How side chains shaped a nanobody's predicted fit to ClpS

The nanobody covered a mostly helical face of ClpS, the bacterial ATP-dependent Clp protease adapter protein. Methionine, valine, leucine and phenylalanine side chains made much of this surface hydrophobic, with glutamates, threonines, histidines and a lysine set among them. All the structures and binding effects described here were computed, and none was measured.

Target sequence: MPNDPEEKEGRQGDLATERERKVEKARRYKVVFHNDDYTTMEFVVLVLMKFFHRTETEATHIMLSVHHRGHGVAGVYTKDVAETKVAQVQDFAKEHGMPLRLTAEPE

Starting nanobody: EVQLVESGGRLVRTGGSLRLSCAASGFTVNSAFMGWFRQAPGKEREVVAAIVGGRDFTWHADFVKGRFTISRDNAKNTVYLQMNSLKPEDTAVYYCAALRFISSREVKWYWGQGTQVTVSS

The predicted pose of the binder on its target:
């Protein structure tokens, strides 16, 4: 009676599921800037300082990555924070006539 | 030679007003990212306000909440920071800065020497 394989697998499955839920909650998302022909480089620096609290040196390096490599990582956050920052920045950019595009991508 | 010279910092009482000036030479202010930064003792330097390029794009940090206004006078090649409703926590050295492109692959930040603002209770 005590040798039910489903009981043993159920306990392992519950533990694995709990770890997967914990890992998923802690999962990090990078906020990625994408280059375009209309958003000015100065605007990108401003946004990085304003919304991502980057120093002027960090913001400059990230802006150059966007310009030269087509994309740059602004920061790494939880999913909810990353998605919030994408929305806030894209709204700000729209207010200022910049077609700046950000994504939140799993790290 | 690029130079930024701040002026106007002094001691003022809480609730007072002050205007900082940043006179630029060696480039025109309407062609650059211009900003005001501040650093209080023991704290990291933080951006206060910025004005971008030849457009009227301005931005102000949330902690100044409409109390501070950045502006530009292209004829005088000067950037200003109007500071109203000053609080003791605004006490800091205020720096003017410019981001300029040296080439297609190189950028440089230029900084003034700073001007002290002290707000007493």
């Amino acid at each position: 009676m005590p040798n039910d394989p489903e009981e043993k697998e159920g306990r392992q499955g519950d533990l694995a599921t709990e770890r997967e839920r914990k890992v998923e909650k802690a999962r990090r998302y990078k906020v990625v800037f994408h280059n375009d022909d209309y958003t000015t480089m100065e605007f990108v620096v401003l946004v990085l300082m304003k919304f991502f609290h980057r120093t002027e040196t960090e913001a400059t390096h990230i802006m150059l990555s966007v310009h030269h490599r087509g994309h740059g990582v602004a920061g790494v956050y939880t999913k909810d924070v990353a998605e919030t920052k994408v929305a806030q920045v894209q709204d700000f950019a729209k207010e200022h006539g910049m077609p700046l595009r950000l994504t939140a991508e799993p790290e | 030679e690029v130079q930024l010279v701040e002026s106007g910092g002094r001691l003022v009482r809480t609730g007072g007003s002050l205007r900082l000036s940043c006179a630029a030479s060696g480039f025109t202010v309407n062609s650059a990212f211009m900003g005001w930064f501040r650093q209080a003792p023991g704290k990291e330097r933080e951006v206060v306000a910025a004005i971008v390029g030849g457009r009227d794009f301005t931005w102000h940090a949330d902690f100044v909440k409409g109390r501070f206004t950045i502006s530009r006078d292209n004829a005088k090649n000067t950037v200003y920071l109007q500071m109203n409703s000053l609080k003791p926590e605004d006490t800091a050295v205020y720096y003017c800065a410019a981001l300029r492109f040296i080439s297609s692959r190189e950028v440089k930040w230029y900084w003034g020497q700073g001007t002290q603002v002290t707000v007493s209770s």

Residues are numbered sequentially along each chain, not by an antibody scheme. Each candidate was compared with the reference, meaning the best design up to that point, and its substitutions were carried forward only if it ranked higher.

W109I, in the binder's CDR3 loop, ranked far lower than the starting design. Trp109 had rested against the target's Val45 and Glu56, forming hydrogen bonds to the Glu56 backbone and to Thr60. With isoleucine there, the nanobody could not be placed reliably. Isoleucine has neither the broad ring nor the side-chain NH of tryptophan, so it probably gave up both packing and polar anchoring.

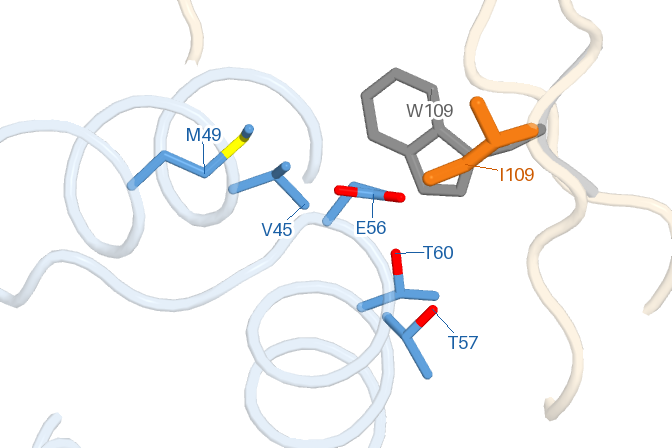
W109I overlaid on the reference pose, with the old side chain in gray, the new one in orange, and target residues including Val45, Glu56 and Thr60 in blue. The close-ups each come from a single predicted structure, whose polar contacts are dashed; the text goes by what most predictions agree on, which may be fewer bonds.

With F101W+R105S+V107H, also in CDR3, predicted binding was much weaker. In the reference, Phe101 lay against the target's Met41 and Met63, Arg105 against His68, and Val107 against Thr60 and Leu64. The candidate had no dependable binding geometry. Larger rings at 101 and 107 may have crowded the surface, but the effects of the three substitutions could not be separated.

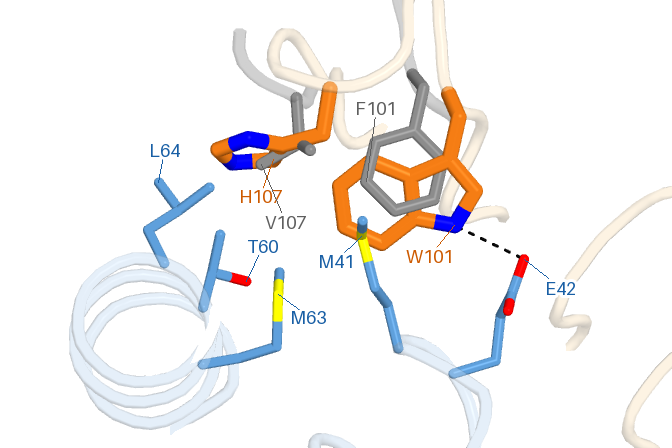
F101W and V107H beside the target's Met41, Glu42, Thr60, Met63 and Leu64.

F33L+V52A+W59Y, spanning CDR1 and CDR2, ranked higher and became the reference. Leu33 kept its predecessor's contact with the target's Glu42 and exchanged Leu46 for Val45. Ala52 only grazed Glu42 and Leu46, whereas valine had pressed against Glu42. Tyr59 stayed on the target's Leu46 and Lys50 and met Met49 in place of Phe92. Elsewhere, the binder's Phe37 and Val47 lost contact with Met49, and its Val107 with Thr60. Smaller side chains may have let the loops settle differently, though the contacts offered no clear reason for the gain.

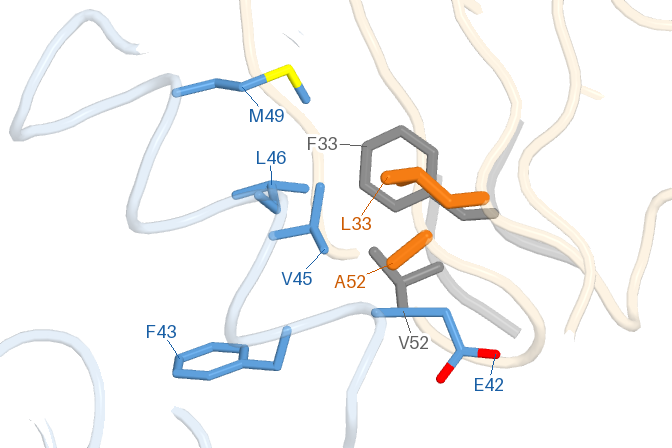
F33L and V52A with the target's Glu42, Phe43, Val45, Leu46 and Met49.

The calculation strongly disfavored S31G+L33G+L99W. In CDR1, Gly31 lost serine's faint contact with the target's Glu42, while Gly33 left Val45 and only brushed Glu42. In CDR3, Trp99 reached the target's Glu42 and Met49 as well as the Val45 that leucine had covered, and the binder's Val107 regained Thr60. These added contacts did not make a better design. The glycines may have loosened CDR1, or the tryptophan may have been too bulky.

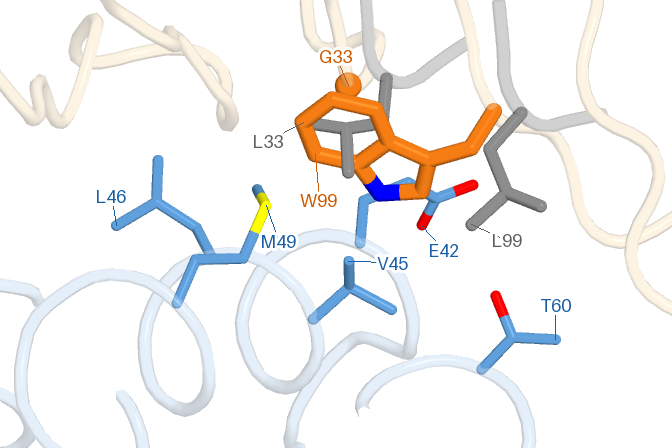
L99W and L33G near the target's Glu42, Val45, Leu46 and Met49.

F57Y+S104G+W109F ranked far below the reference. Phe57, in CDR2, had sat among the target's Phe43, His96 and Met98, Ser104 had made a backbone hydrogen bond with His67, and Trp109 had engaged Glu56 and Thr60. No trustworthy pose emerged for the candidate. Phenylalanine cannot supply tryptophan's hydrogen bond to Thr60, so W109F was a plausible cause, although it was not tested alone.

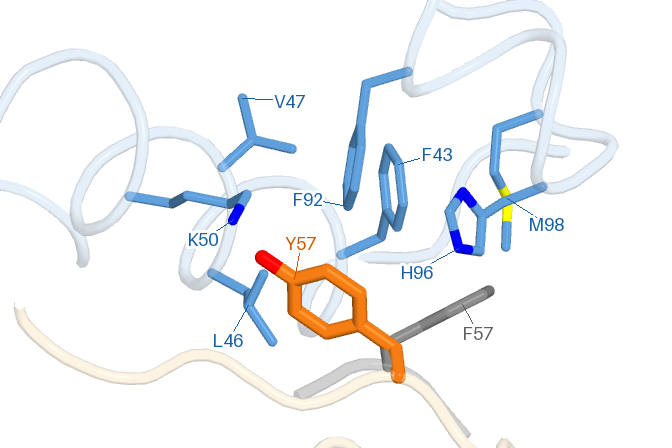
F57Y superimposed on the reference pose, among target residues including Phe43, Phe92, His96 and Met98.

L33I was computed to be unfavorable. Isoleucine touched the same target residues as leucine, Glu42 and Val45, but the binder's Tyr59 lost Leu46 while its Val47 picked up Met49. Isoleucine branches closer to the backbone, and that difference in shape may have shifted the neighboring packing.

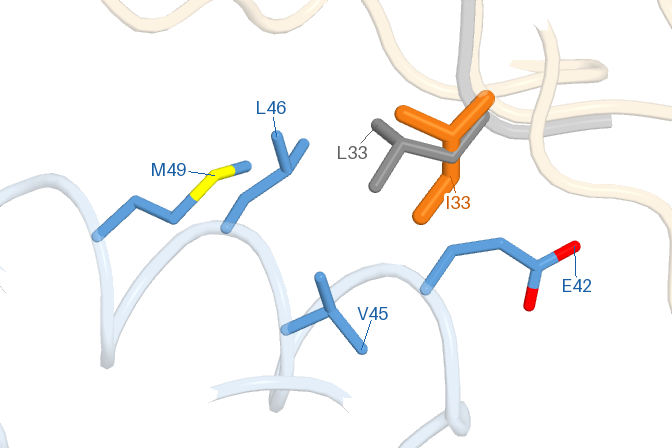
L33I facing the target's Glu42, Val45, Leu46 and Met49.

Y59P made predicted binding far weaker. Tyr59 had stretched across the target's Leu46, Met49 and Lys50, and with proline the binder's position became uncertain. Proline lacks the reach of an aromatic ring and also constrains the backbone, so it could have disturbed both the contact surface and the shape of CDR2.

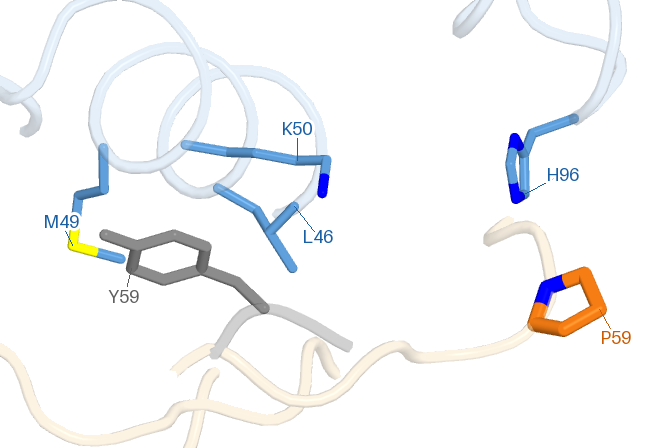
Y59P overlaid on the reference pose beside the target's Leu46, Met49, Lys50 and His96.

G53R, in CDR2, was favored by the calculation and was carried forward. Glycine had made no lasting contact with the target, whereas arginine formed a salt bridge with its Glu42. A long, positively charged side chain suits an accessible carboxylate, and the new pairing apparently outweighed the loss of contact between the binder's Tyr59 and the target's Met49.

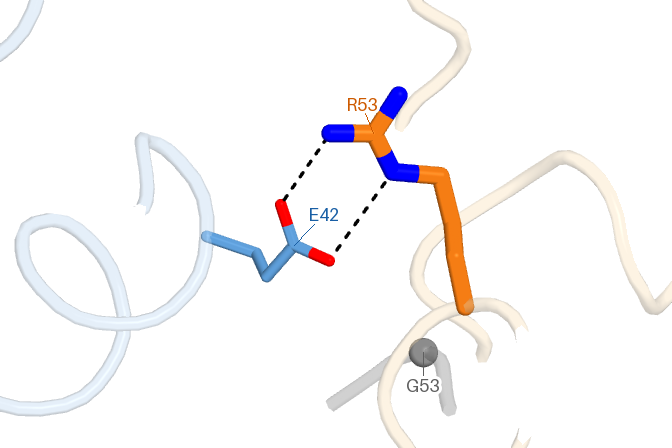
G53R and the target's Glu42.

The CDR3 candidate L99I+R105Y+V107K ranked much lower. Leu99 had covered the target's Val45, Arg105 had skimmed His68, and Val107 had nestled against Met63 and Leu64. The modelled complex was too uncertain to show new contacts. Placing a charged lysine against two hydrophobic residues was a likely liability, though either of the other substitutions could have contributed.

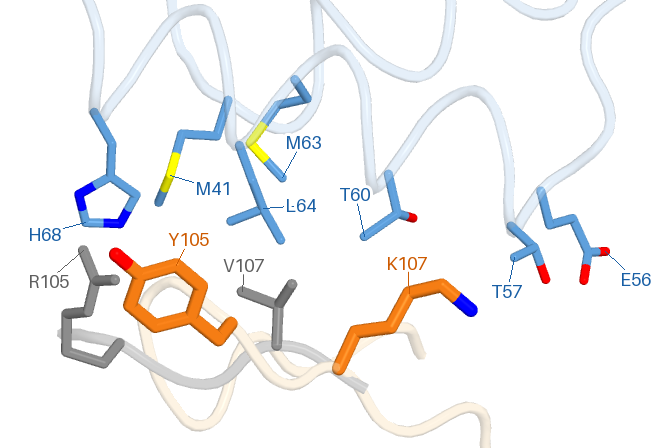
V107K and R105Y with target residues including Thr60, Met63, Leu64 and His68.

Predicted binding was weaker with R53H. Histidine still lay against the target's Glu42, but the salt bridge was gone, and a new contact between the binder's Phe101 and the target's Met63 did not compensate. Histidine is shorter than arginine and mostly uncharged at neutral pH, which suggested that charge and reach mattered here more than contact alone.

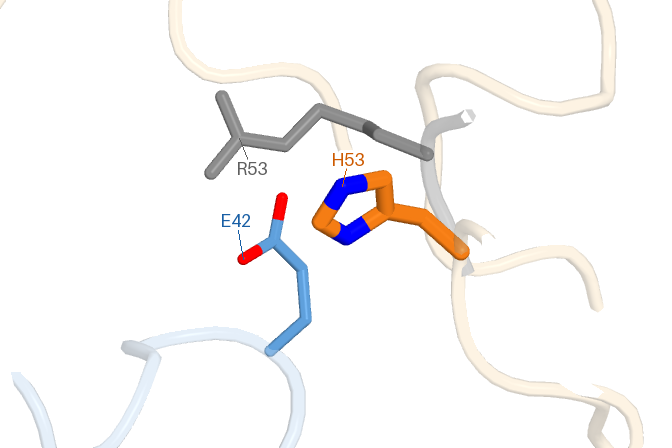
R53H next to the target's Glu42.

S104D ranked about level with the reference and was not kept. Serine had made only glancing contact with the target's His68, while aspartate formed a hydrogen bond to His67 and a backbone hydrogen bond with His68. Polar groups must give up bonds to water in order to pair, which may be why these additions brought no net gain.

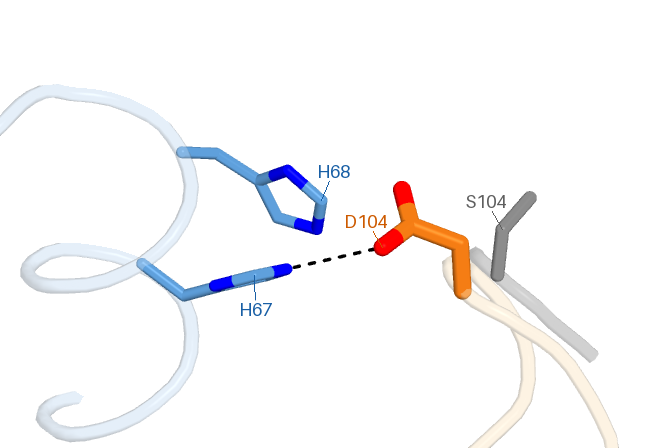
S104D beside the target's His67 and His68.

The calculation disfavored R53S+F57Y+S104G. Ser53 replaced the salt bridge to the target's Glu42 with hydrogen bonds, Tyr57 kept Phe43 and His96 but lost Leu46, and Gly104 had no persistent partner. Losing the charge at 53 fitted the histidine result, without being established as the cause. This candidate still had a defined pose while carrying F57Y and S104G, which added to the suspicion that W109F had done the most harm in the earlier combination.

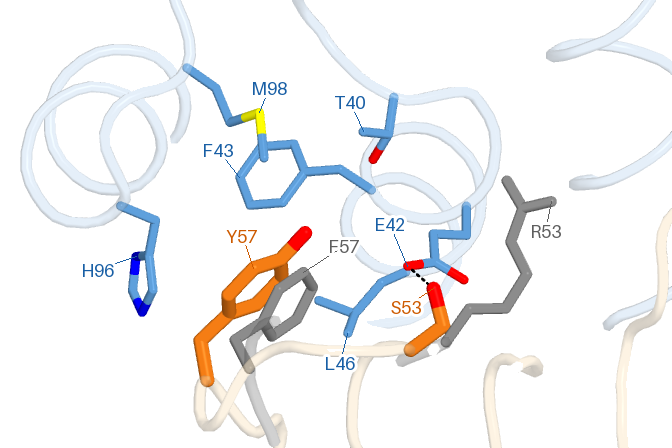
F57Y and R53S among target residues including Glu42, Phe43, Leu46 and His96.

F57R+R105E+W109F was computed to be highly unfavorable. It removed the Phe57 ring from the target's Phe43, Leu46 and His96, reversed a charge near His68, and took away the tryptophan that bonded to Thr60 and the Glu56 backbone. No reliable arrangement of the two proteins resulted. Every replacement of Trp109 so far had ended this way, but arginine in a largely hydrophobic patch may also have been costly.

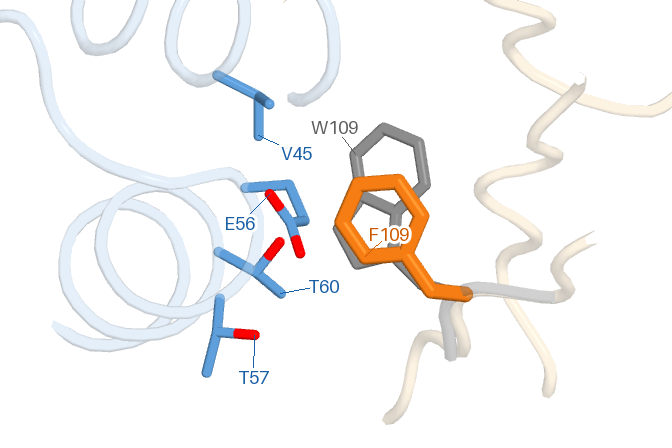
W109F superimposed on the reference pose with the target's Val45, Glu56, Thr57 and Thr60.

For L33R+F57I+Y59W, predicted binding was much weaker. All three outgoing residues had touched the target's Leu46, with Leu33 also meeting Glu42, Phe57 meeting Phe43 and His96, and Tyr59 meeting Lys50. The candidate's placement was unresolved. Since the starting design had accommodated Trp59, the likelier problems were a charge at 33 close to Leu46 or the missing ring at 57.

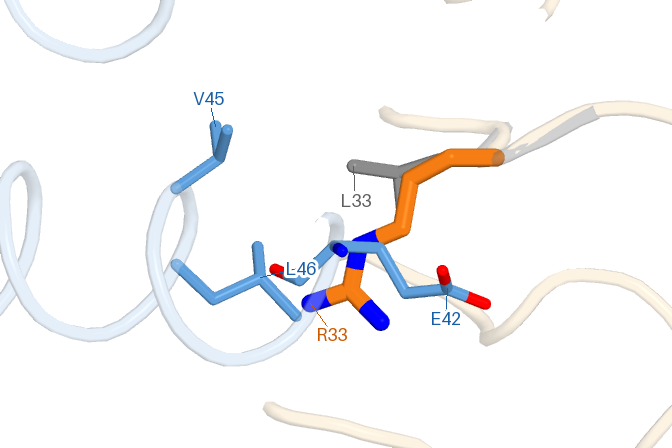
L33R overlaid on the reference pose near the target's Glu42, Val45 and Leu46.

F57V+L99T+R105K ranked far lower. Val57 kept the target's His96 and reached Phe92 but lost Phe43 and Leu46. Thr99 left the target's Val45 and only brushed Glu42, while Lys105 grazed His68 much as arginine had. Reduced hydrophobic coverage at 57 and 99 was the simplest interpretation, though the share of each was unknown.

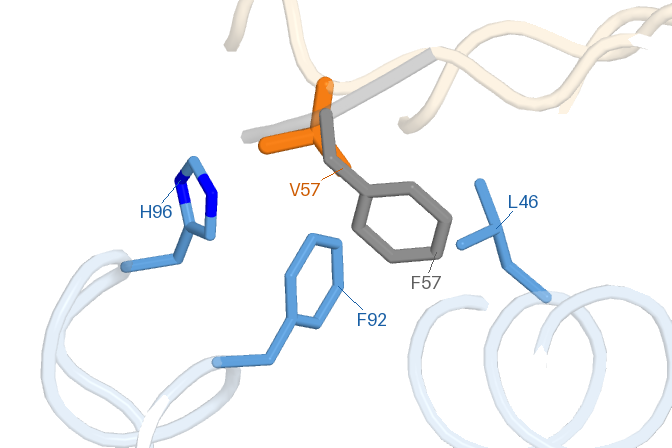
F57V with the target's Leu46, Phe92 and His96, the reference binder overlaid on the candidate's pose.

R105G was disfavored by the calculation. Arginine had made only marginal contact with the target's His68, and glycine made none that persisted. So small a change in contacts did not explain the result, although a more flexible CDR3 or the lost positive charge might have played a part.

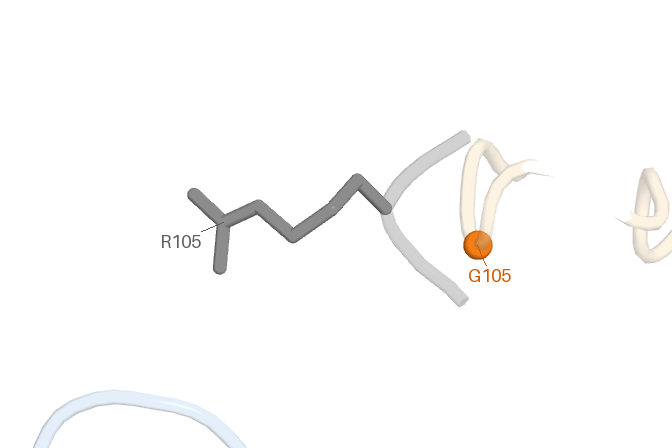
R105G with the reference binder overlaid on the candidate's pose and no target residue near enough to draw.

L33F strengthened predicted binding and entered the reference, restoring the starting residue. Phe33 lay against the target's Glu42, without leucine's contact to Leu46. The binder's Phe57 gained contacts with Glu42 and Met98, and its Tyr59 gained a hydrogen bond to Lys50, while its Val107 lost Leu64. The ring may therefore have helped by positioning CDR2. The result also suggested that F33L+V52A+W59Y had owed its gain to one or both of its CDR2 substitutions.

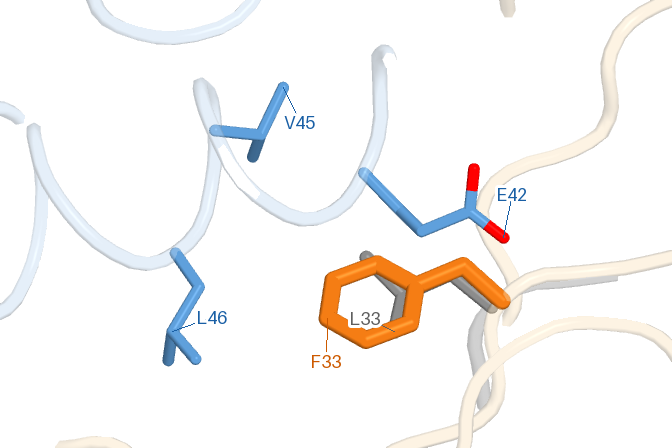
L33F beside the target's Glu42, Val45 and Leu46.

Y59I was computed to be strongly unfavorable. Isoleucine touched the target's Leu46, Lys50 and Phe92, as tyrosine had, but lost the hydrogen bond to Lys50. The binder's Ala52 and Phe57 also came away from Glu42, and Arg53 lost its backbone hydrogen bond with that residue. New contacts from the binder's Phe33 to Leu46 and Met49, and from its Val47 to Met49, did not make up the difference. An aromatic ring at 59 seemed to help seat the whole loop.

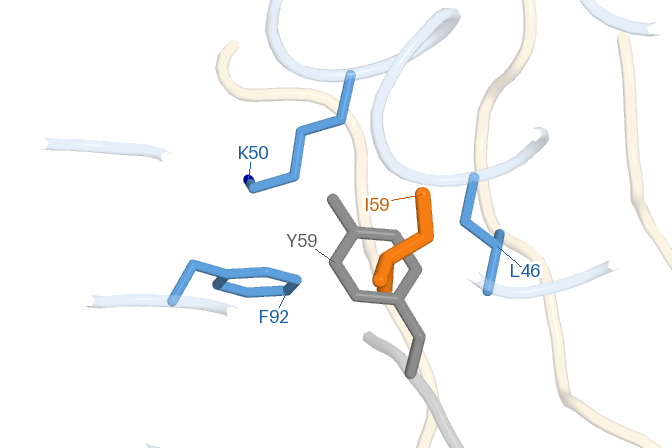
Y59I with the target's Leu46, Lys50 and Phe92.

The best design overall was the reference produced by L33F. It differed from the start by V52A+G53R+W59Y and ranked far higher, with a confidently predicted interface.

Final nanobody: EVQLVESGGRLVRTGGSLRLSCAASGFTVNSAFMGWFRQAPGKEREVVAAIARGRDFTYHADFVKGRFTISRDNAKNTVYLQMNSLKPEDTAVYYCAALRFISSREVKWYWGQGTQVTVSS

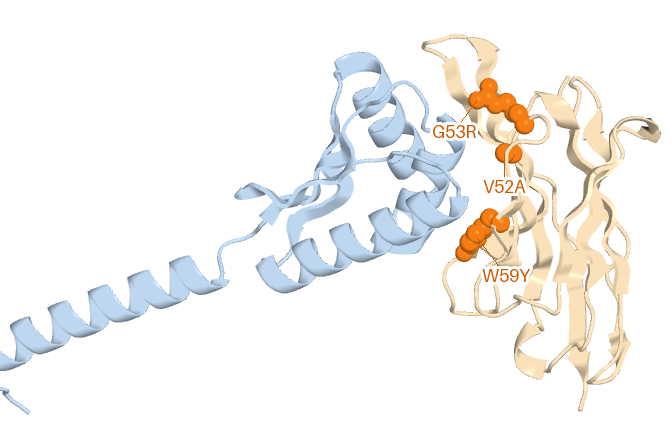
The final complex, with ClpS in pale blue, the nanobody in pale orange, and the side chains that differ from the start as orange spheres.

The predictions favored a binder that covered the hydrophobic face of ClpS and paired with the polar groups around it. Near the target's Glu42, they preferred phenylalanine at binder position 33 and a salt-bridging arginine at 53, alongside an alanine at 52 whose own effect was never isolated. Phe57 covered the target's Phe43, Leu46 and Met98, and Tyr59 combined aromatic packing with a hydrogen bond to Lys50. In CDR3, the favored designs kept Trp109 against the target's Glu56 and Thr60. They also kept hydrophobic Leu99, Phe101 and Val107 over Val45, Met41 and Met63, though these three were changed only in combinations. The binder's framework contributed too, with Phe37 on Met49, Trp111 on Glu56, and salt bridges from Arg45 to Glu56 and from Asp62 to Lys50.

The calculations disfavored replacing Trp109, putting proline or isoleucine at 59, and using isoleucine at 33, histidine at 53 or glycine at 105. Less directly, they argued against charged side chains at 33, 57 and 107. Extra contacts alone did not ensure stronger predicted binding, and the preferred design kept its aromatic anchors while adding a positive charge within reach of a target glutamate.